The target is a HIRAN domain-containing protein from Neisseria.

Target sequence: MRDNIYTVYNGKEYRVVRRNGYARLISNDAIDLKNGFTEREPEANLNPRIFFKMVSPEEVGDVYGIVTYCIYQGYEFPITREESNRLYVLQSGCTITMPLELLNRLGFSQVEKGVFEKKIKKEEADLVYEKKTLITDFFD

Starting minibinder sequence: FHPFPFEYYSFREVLRILRRYANDFSPEDLVEFWESLSKGQRKEILKRFPRLFRAVIRRLRSR

Co-folded model of the target and the binder:
């Protein structure tokens, strides 16, 4: 499940962070060694393996966030993680359209200030999809 | 405990790591992490970890 910031570089989508005015591209795909990426700590036997490349902002396409959502009981929630290959962990804040009373009826529990979670079986999610949000000021 | 290449984890994974292990991070690692964040991510971090990252911001201003 995806919950990160991405860009396209040379026709391939990569996770991206900003570093010293540059884009640092991040990959878990060893084929990217052939694309000028460097492996992080190869002797440490990281799992997954991590590869990175520093490029200028002009070399990347649009920068966008991706968050995975589901529909649960008619409401949209972000999925923060999977557990035991069987469960989705849904997250919500308390808002005008999702007040505390509704969160309680849906069986959400507060896990920290302003943050509510519920574990559901994957089959209880009526739809699972990604949302893409453009980030126009990523390098600012 | 070292290193914390936070930029190699998803943002939600970092939030969980910080919740459990905040005191194990060096100031330099936290500064590096902060500098890698978008504006939206910085707002979320300050909301969840205001005391931890208030010190990070002070350190950046003293450079």
């Amino acid at each position: 499940m995806r919950d990160n910031i991405y860009t396209v570089y040379n026709g391939k989508e990569y996770r991206v962070v900003r570093r010293n005015g540059y884009a640092r591209l991040i990959s878990n795909d060893a084929i990217d060694l052939k694309n000028g990426f460097t492996e992080r700590e190869p002797e440490a036997n990281l799992n997954p393996r991590i590869f990175f490349k520093m490029v200028s902002p002009e070399e990347v396409g649009d920068v966008y966030g991706i968050v995975t959502y589901c529909i649960y009981q008619g409401y949209e929630f972000p999925i923060t993680r999977e557990e035991s290959n069987r469960l989705y962990v849904l997250q919500s804040g308390c808002t005008i359209t999702m007040p505390l009373e509704l969160l309680n009826r849906l069986g959400f529990s507060q896990v920290e200030k302003g943050v509510f979670e519920k574990k559901i079986k994957k089959e209880e999610a009526d739809l699972v999809y990604e949302k893409k949000t453009l980030i126009t000021d990523f390098f600012d | 405990f070292h290193p914390f290449p936070f930029e190699y984890y998803s943002f939600r994974e970092v939030l969980r790591i910080l919740r459990r292990y905040a005191n194990d991070f060096s100031p330099e690692d936290l500064v590096e992490f902060w500098e890698s964040l978008s504006k939206g991510q910085r707002k979320e971090i300050l909301k969840r970890f205001p005391r931890l990252f208030r010190a990070v911001i002070r350190r950046l201003r003293s450079r």

All structures and binding effects described here are computed predictions, not experimental measurements.

Introduced together into the starting design, E7Q and R48E produce a predicted loss in binding. In the baseline, the binder's loop residue E7 forms a salt bridge with target R24, and R48 in helix 3 forms another with target E112. The variant cannot be placed reliably on the target. Neutralizing one charge and reversing the other could each do harm, but their effects cannot be separated here. The baseline stays.

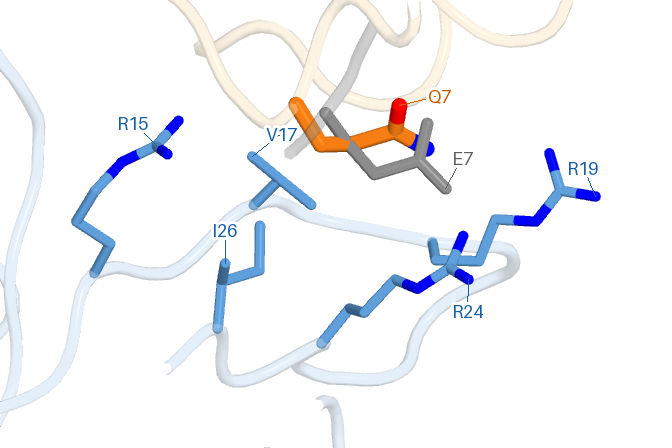
Close-up of E7Q with target R15, V17, R19, R24 and I26, showing the old side chain in gray, the new one in orange and target residues in blue. Only one of the repeated predictions is pictured each time, with dashes for its possible hydrogen bonds; the text goes by what most predictions agree on, which may be fewer bonds.

The binder is changed by P3G, and predicted binding improves. P3, in the N-terminal loop, has no steady contact with the target, whereas G3 makes a backbone hydrogen bond to target R40. Binder Y8 also gains packing and a hydrogen bond with target N47. Removing proline's rigid ring probably lets the loop settle against the target. This variant becomes the baseline.

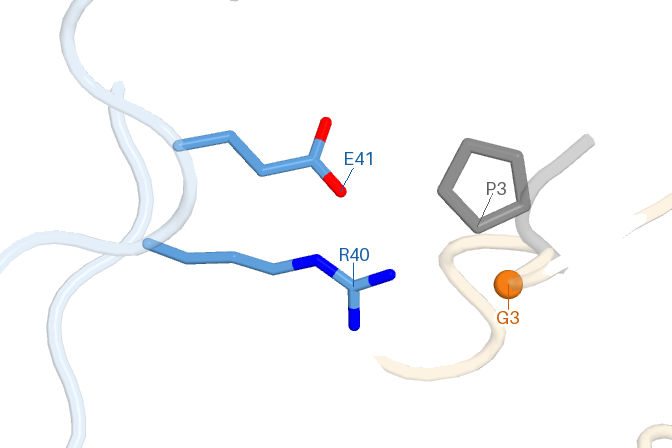
Close-up of P3G with target R40 and E41.

Variant R19T shows a loss in computed affinity. Binder R19, in helix 1, lies against target E112 and forms a salt bridge with it. Threonine keeps the packing but cannot pair with the charge, which may explain the loss. Binder Y8 also loses contact with target N47, and binder R12 with target T80. R19 is retained.

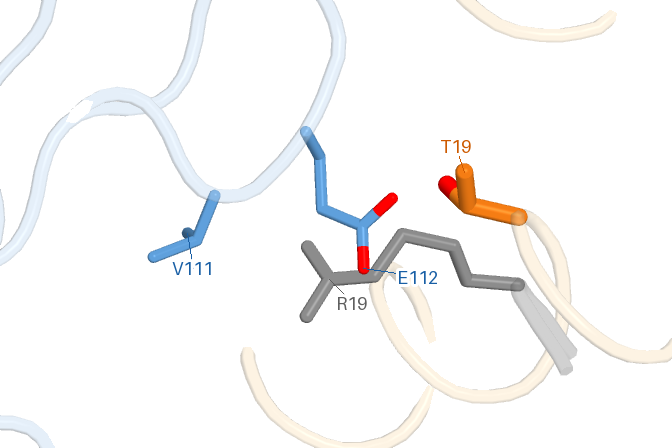
Close-up of R19T with target V111 and E112.

Computationally, the binder carrying R48N binds less well than the baseline. R48 pairs with target E112 and rests against target V115; with asparagine, no dependable binding geometry emerges. A short, neutral side chain seems unable to replace arginine's reach and charge, and the mutation is dropped.

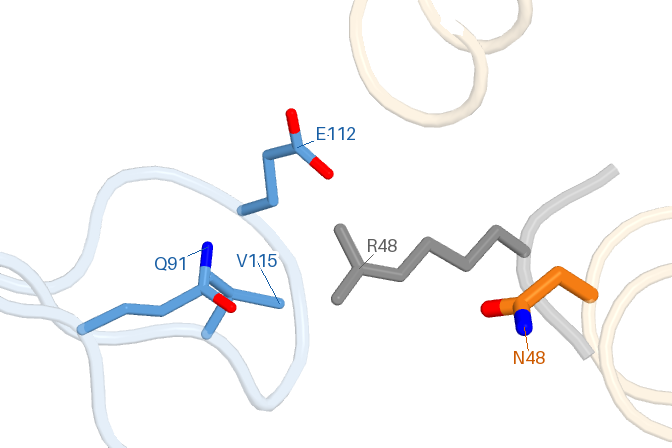
Close-up of R48N with target Q91, E112 and V115.

Introduced into the baseline, P5D and Y8A produce essentially no net change in predicted binding. In the binder's loop, P5 only grazes target R40, while D5 packs against it and forms a salt bridge. A8 gives up tyrosine's contacts with target N47 and P48 and only brushes target I50. The two effects may cancel, or both may be small. Neither mutation is carried forward from this variant.

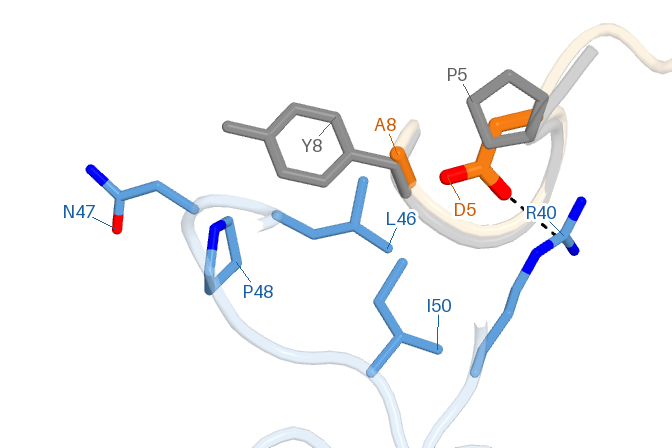
Close-up of P5D and Y8A with target R40, L46, N47, P48 and I50.

The binder is changed by R48Y, and modelled binding weakens. Tyrosine offers bulk that might suit target V115, but it cannot reproduce the salt bridge to target E112, and the variant's position on the target is uncertain. Together with R48N, this suggests that the site needs positive charge. The baseline keeps R48.

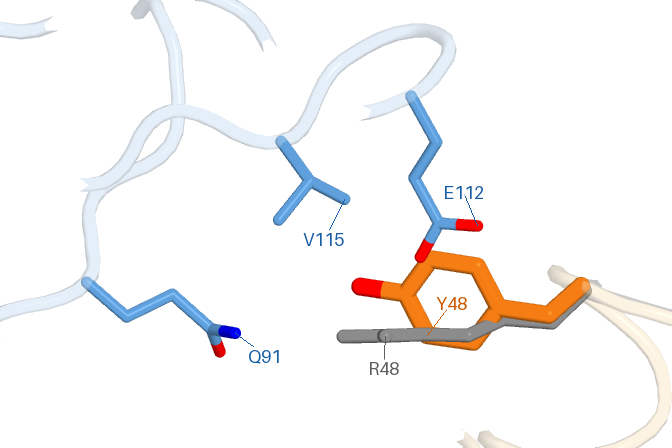
Close-up of R48Y, overlaid on the earlier design's pose, with target Q91, E112 and V115.

The variant combining E7R and R16E shows a large loss in predicted affinity and is set aside. In the baseline, E7 pairs with target R24 and R40, while R16 in helix 1 sits close to the like charge of target R81. The variant yields no trustworthy complex. Although R16E could relieve repulsion, E7R would put a positive charge beside those two target arginines. That makes E7R the likelier cause, though it is not tested alone.

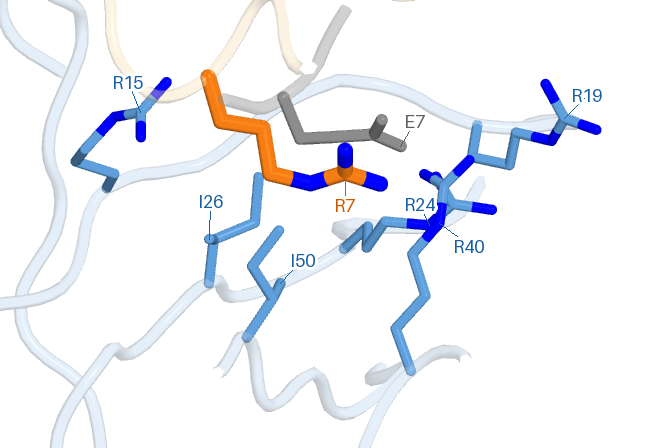
Close-up of E7R with target R15, R19, R24, I26, R40 and I50.

In the computation, the binder carrying E35M binds less favorably than the baseline. Both glutamate and methionine at this helix 2 position only skim target R18, so direct contacts explain little. Removing a negative charge may weaken longer-range attraction to that arginine. Elsewhere, binder Y8 shifts from target N47 and P48 to target L46. E35 stays.

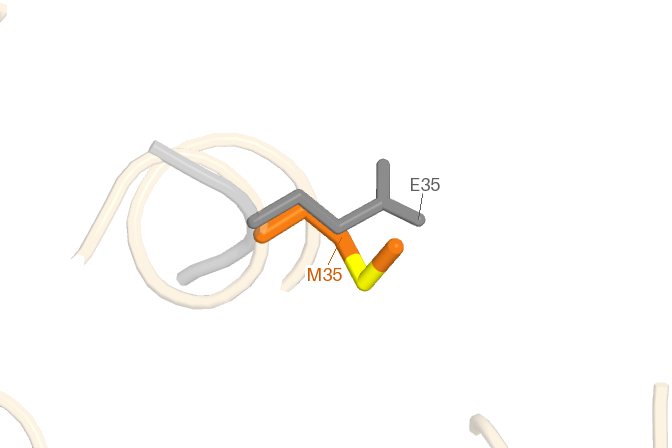
Close-up of E35M, with no target residue near enough to be drawn.

Placed in the baseline, Y8P produces a predicted loss in binding. Y8 hydrogen-bonds to the backbone of target N47 and packs against target N47, P48 and I50, whereas the proline variant has no well-defined placement. The cause could be the missing aromatic ring, or proline's restriction of the backbone next to binder E7. The baseline is unchanged.

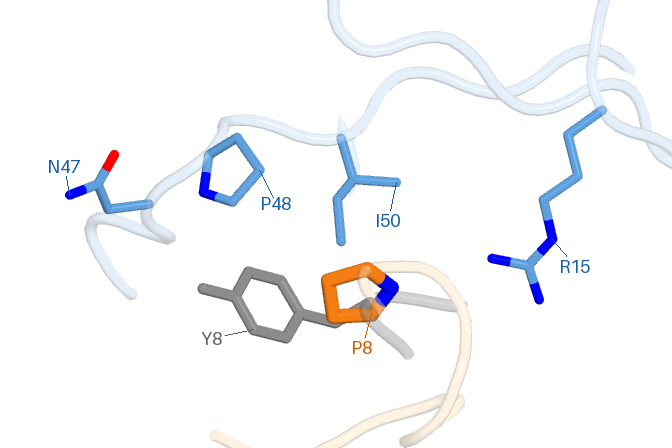
Close-up of Y8P with target R15, N47, P48 and I50.

The binder is changed by Y8A alone, and predicted binding strengthens. Alanine makes only glancing contact with target R15 and I50, but binder E7 now packs against target I50, and binder Q41 against target I5. The aromatic ring is evidently dispensable, so proline's problem is more likely backbone shape. By comparison, P5D appears to offset this gain in the earlier pair, despite its salt bridge. Y8A joins P3G in the baseline.

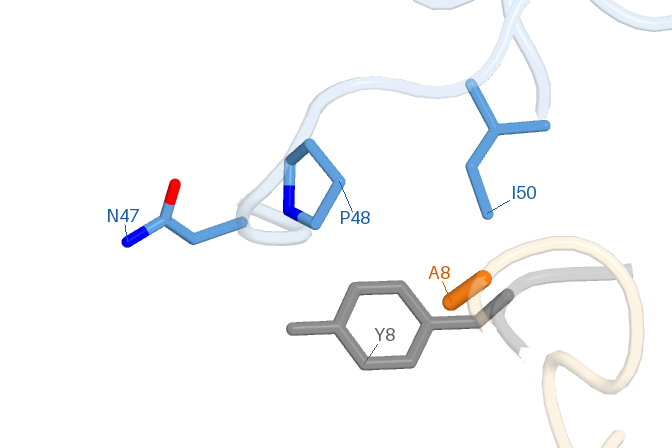
Close-up of Y8A with target N47, P48 and I50.

Variant E7Q shows a steep drop in computed affinity. E7 forms salt bridges with target R24 and R40, packs against target I26 and I50, and makes a backbone hydrogen bond to target R15. Glutamine has nearly the same shape, yet the binder no longer settles convincingly on the target. This points to the negative charge as the essential feature, and E7 is kept.

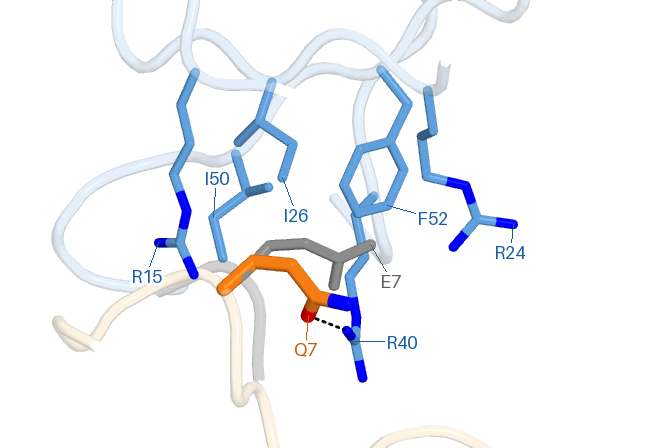
Close-up of E7Q with target R15, R24, I26, R40, I50 and F52.

Computationally, the binder carrying E7I and S36Y binds far less well than the baseline. Isoleucine removes the charge at position 7. S36, in helix 2, lies against target V17 and shares a backbone hydrogen bond with target R18, a close approach that tyrosine might crowd. No reliable complex is obtained, and since losing E7 could suffice, the effect of S36Y remains unknown. Both mutations are dropped.

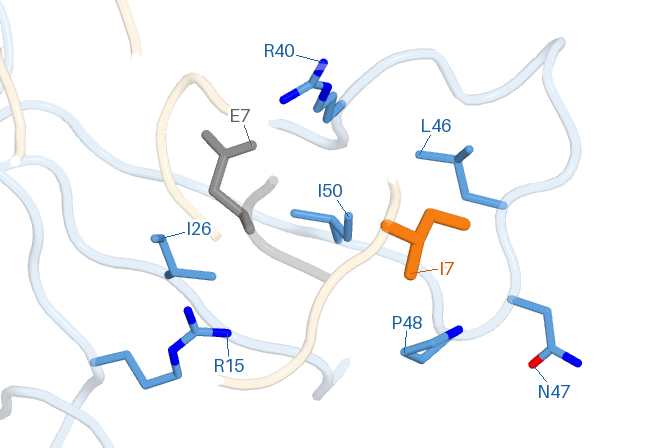
Close-up of E7I, overlaid on the earlier design's pose, with target R15, I26, R40, L46, N47, P48 and I50.

Introduced into the baseline, R12H leaves predicted binding about the same. R12, in helix 1, forms a salt bridge with target D3 and a hydrogen bond to target Q91. Histidine gives these up but hydrogen-bonds to target D3 and preserves the packing against target D3 and T80. The exchange seems roughly even, and the baseline retains arginine.

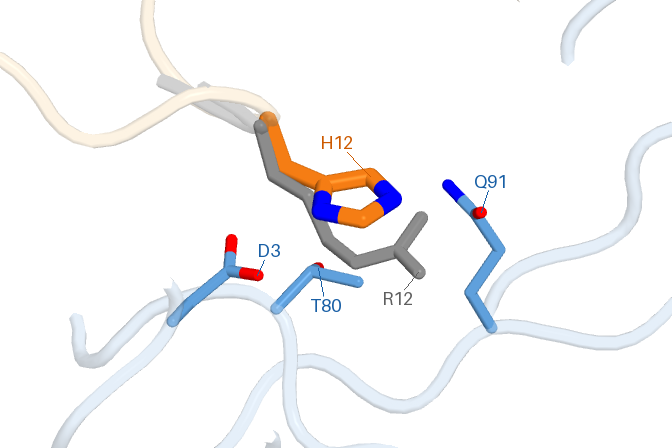
Close-up of R12H with target D3, T80 and Q91.

The binder, now carrying Y8A, is changed by R48N again, and modelled binding is impaired. This time the complex can be interpreted: the salt bridge to target E112 is gone, and N48 makes no lasting target contact. Binder K39 moves from target D140 to a salt bridge with target D137, apparently without making up the difference. R48 stays.

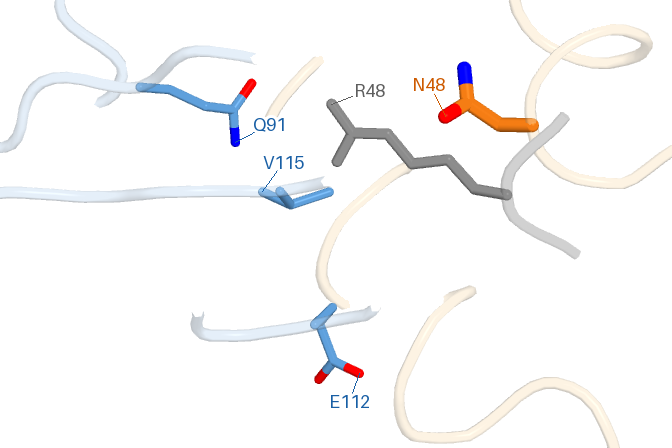
Close-up of R48N with target Q91, E112 and V115.

The variant combining I45L and A55R shows a gain in predicted affinity. Neither position 45 in helix 3 nor position 55 in helix 4 contacts the target steadily, before or after. Elsewhere, binder E7 gains packing against target R24, and binder E35 a backbone hydrogen bond to target R18. An indirect effect through helix packing is plausible, but neither mutation can be credited alone. Both enter the baseline.

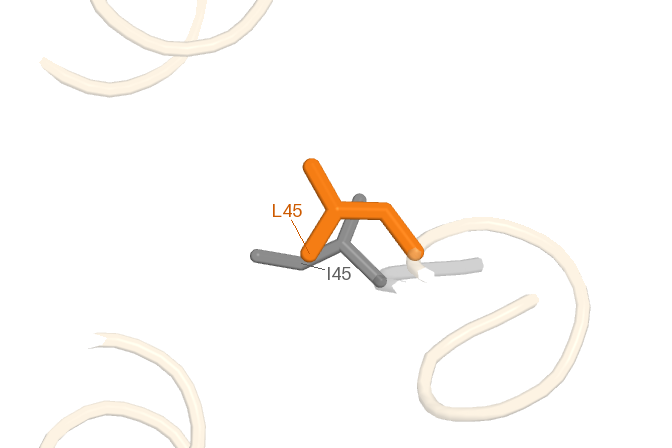
Close-up of I45L, with no target residue near enough to be drawn.

In the computation, the binder carrying A8G binds far less favorably than the baseline. Both residues touch the target only lightly. Binder S10, F11 and R12 gain contacts with target D3, but the backbone hydrogen bonds from binder G3 to target R40 and from binder E35 to target R18 disappear. Glycine may leave this part of the loop too flexible, just as proline may constrain it too much. A8 is retained.

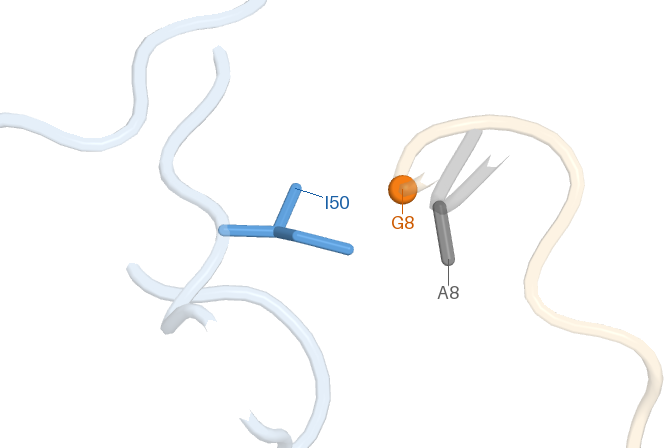
Close-up of A8G with target I50.

The best design overall carries P3G, Y8A, I45L and A55R. It is predicted to bind far better than the starting design, with a confidently modelled interface.

Final sequence: FHGFPFEAYSFREVLRILRRYANDFSPEDLVEFWESLSKGQRKELLKRFPRLFRRVIRRLRSR

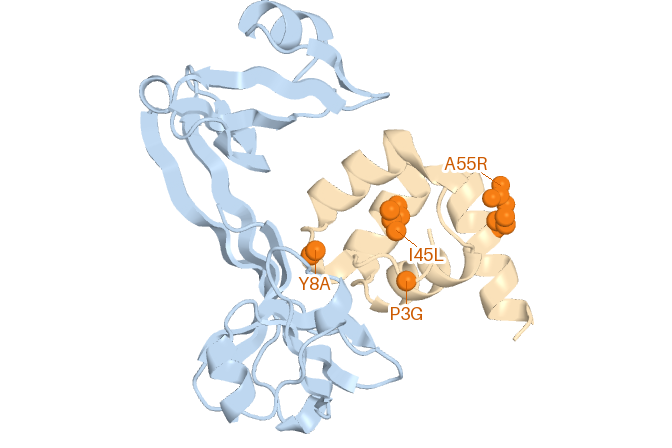
The whole final complex, with the target in pale blue, the binder in pale orange and the side chains that differ from the start as orange spheres.

The predictions favor a binder anchored by complementary charges: glutamate at position 7 for target R24 and R40, and arginine at position 48 for target E112. Arginine is also preferred to threonine at binder position 19, although in the final complex it only packs against target E112. Position 12 accepts arginine or histidine, both polar partners for target D3.

Around these anchors, the predictions favor glycine at binder position 3 and alanine at position 8, probably for the loop shape they allow. They prefer glutamate to methionine at position 35, and support L45 and R55 as a pair. Binder residues 35 to 37 make backbone hydrogen bonds to target R18, and binder E32 pairs with target R19, though the value of these contacts is not isolated.

The changes to avoid, by these predictions, are removing or reversing the charge at binder positions 7 and 48, and placing proline or glycine at position 8.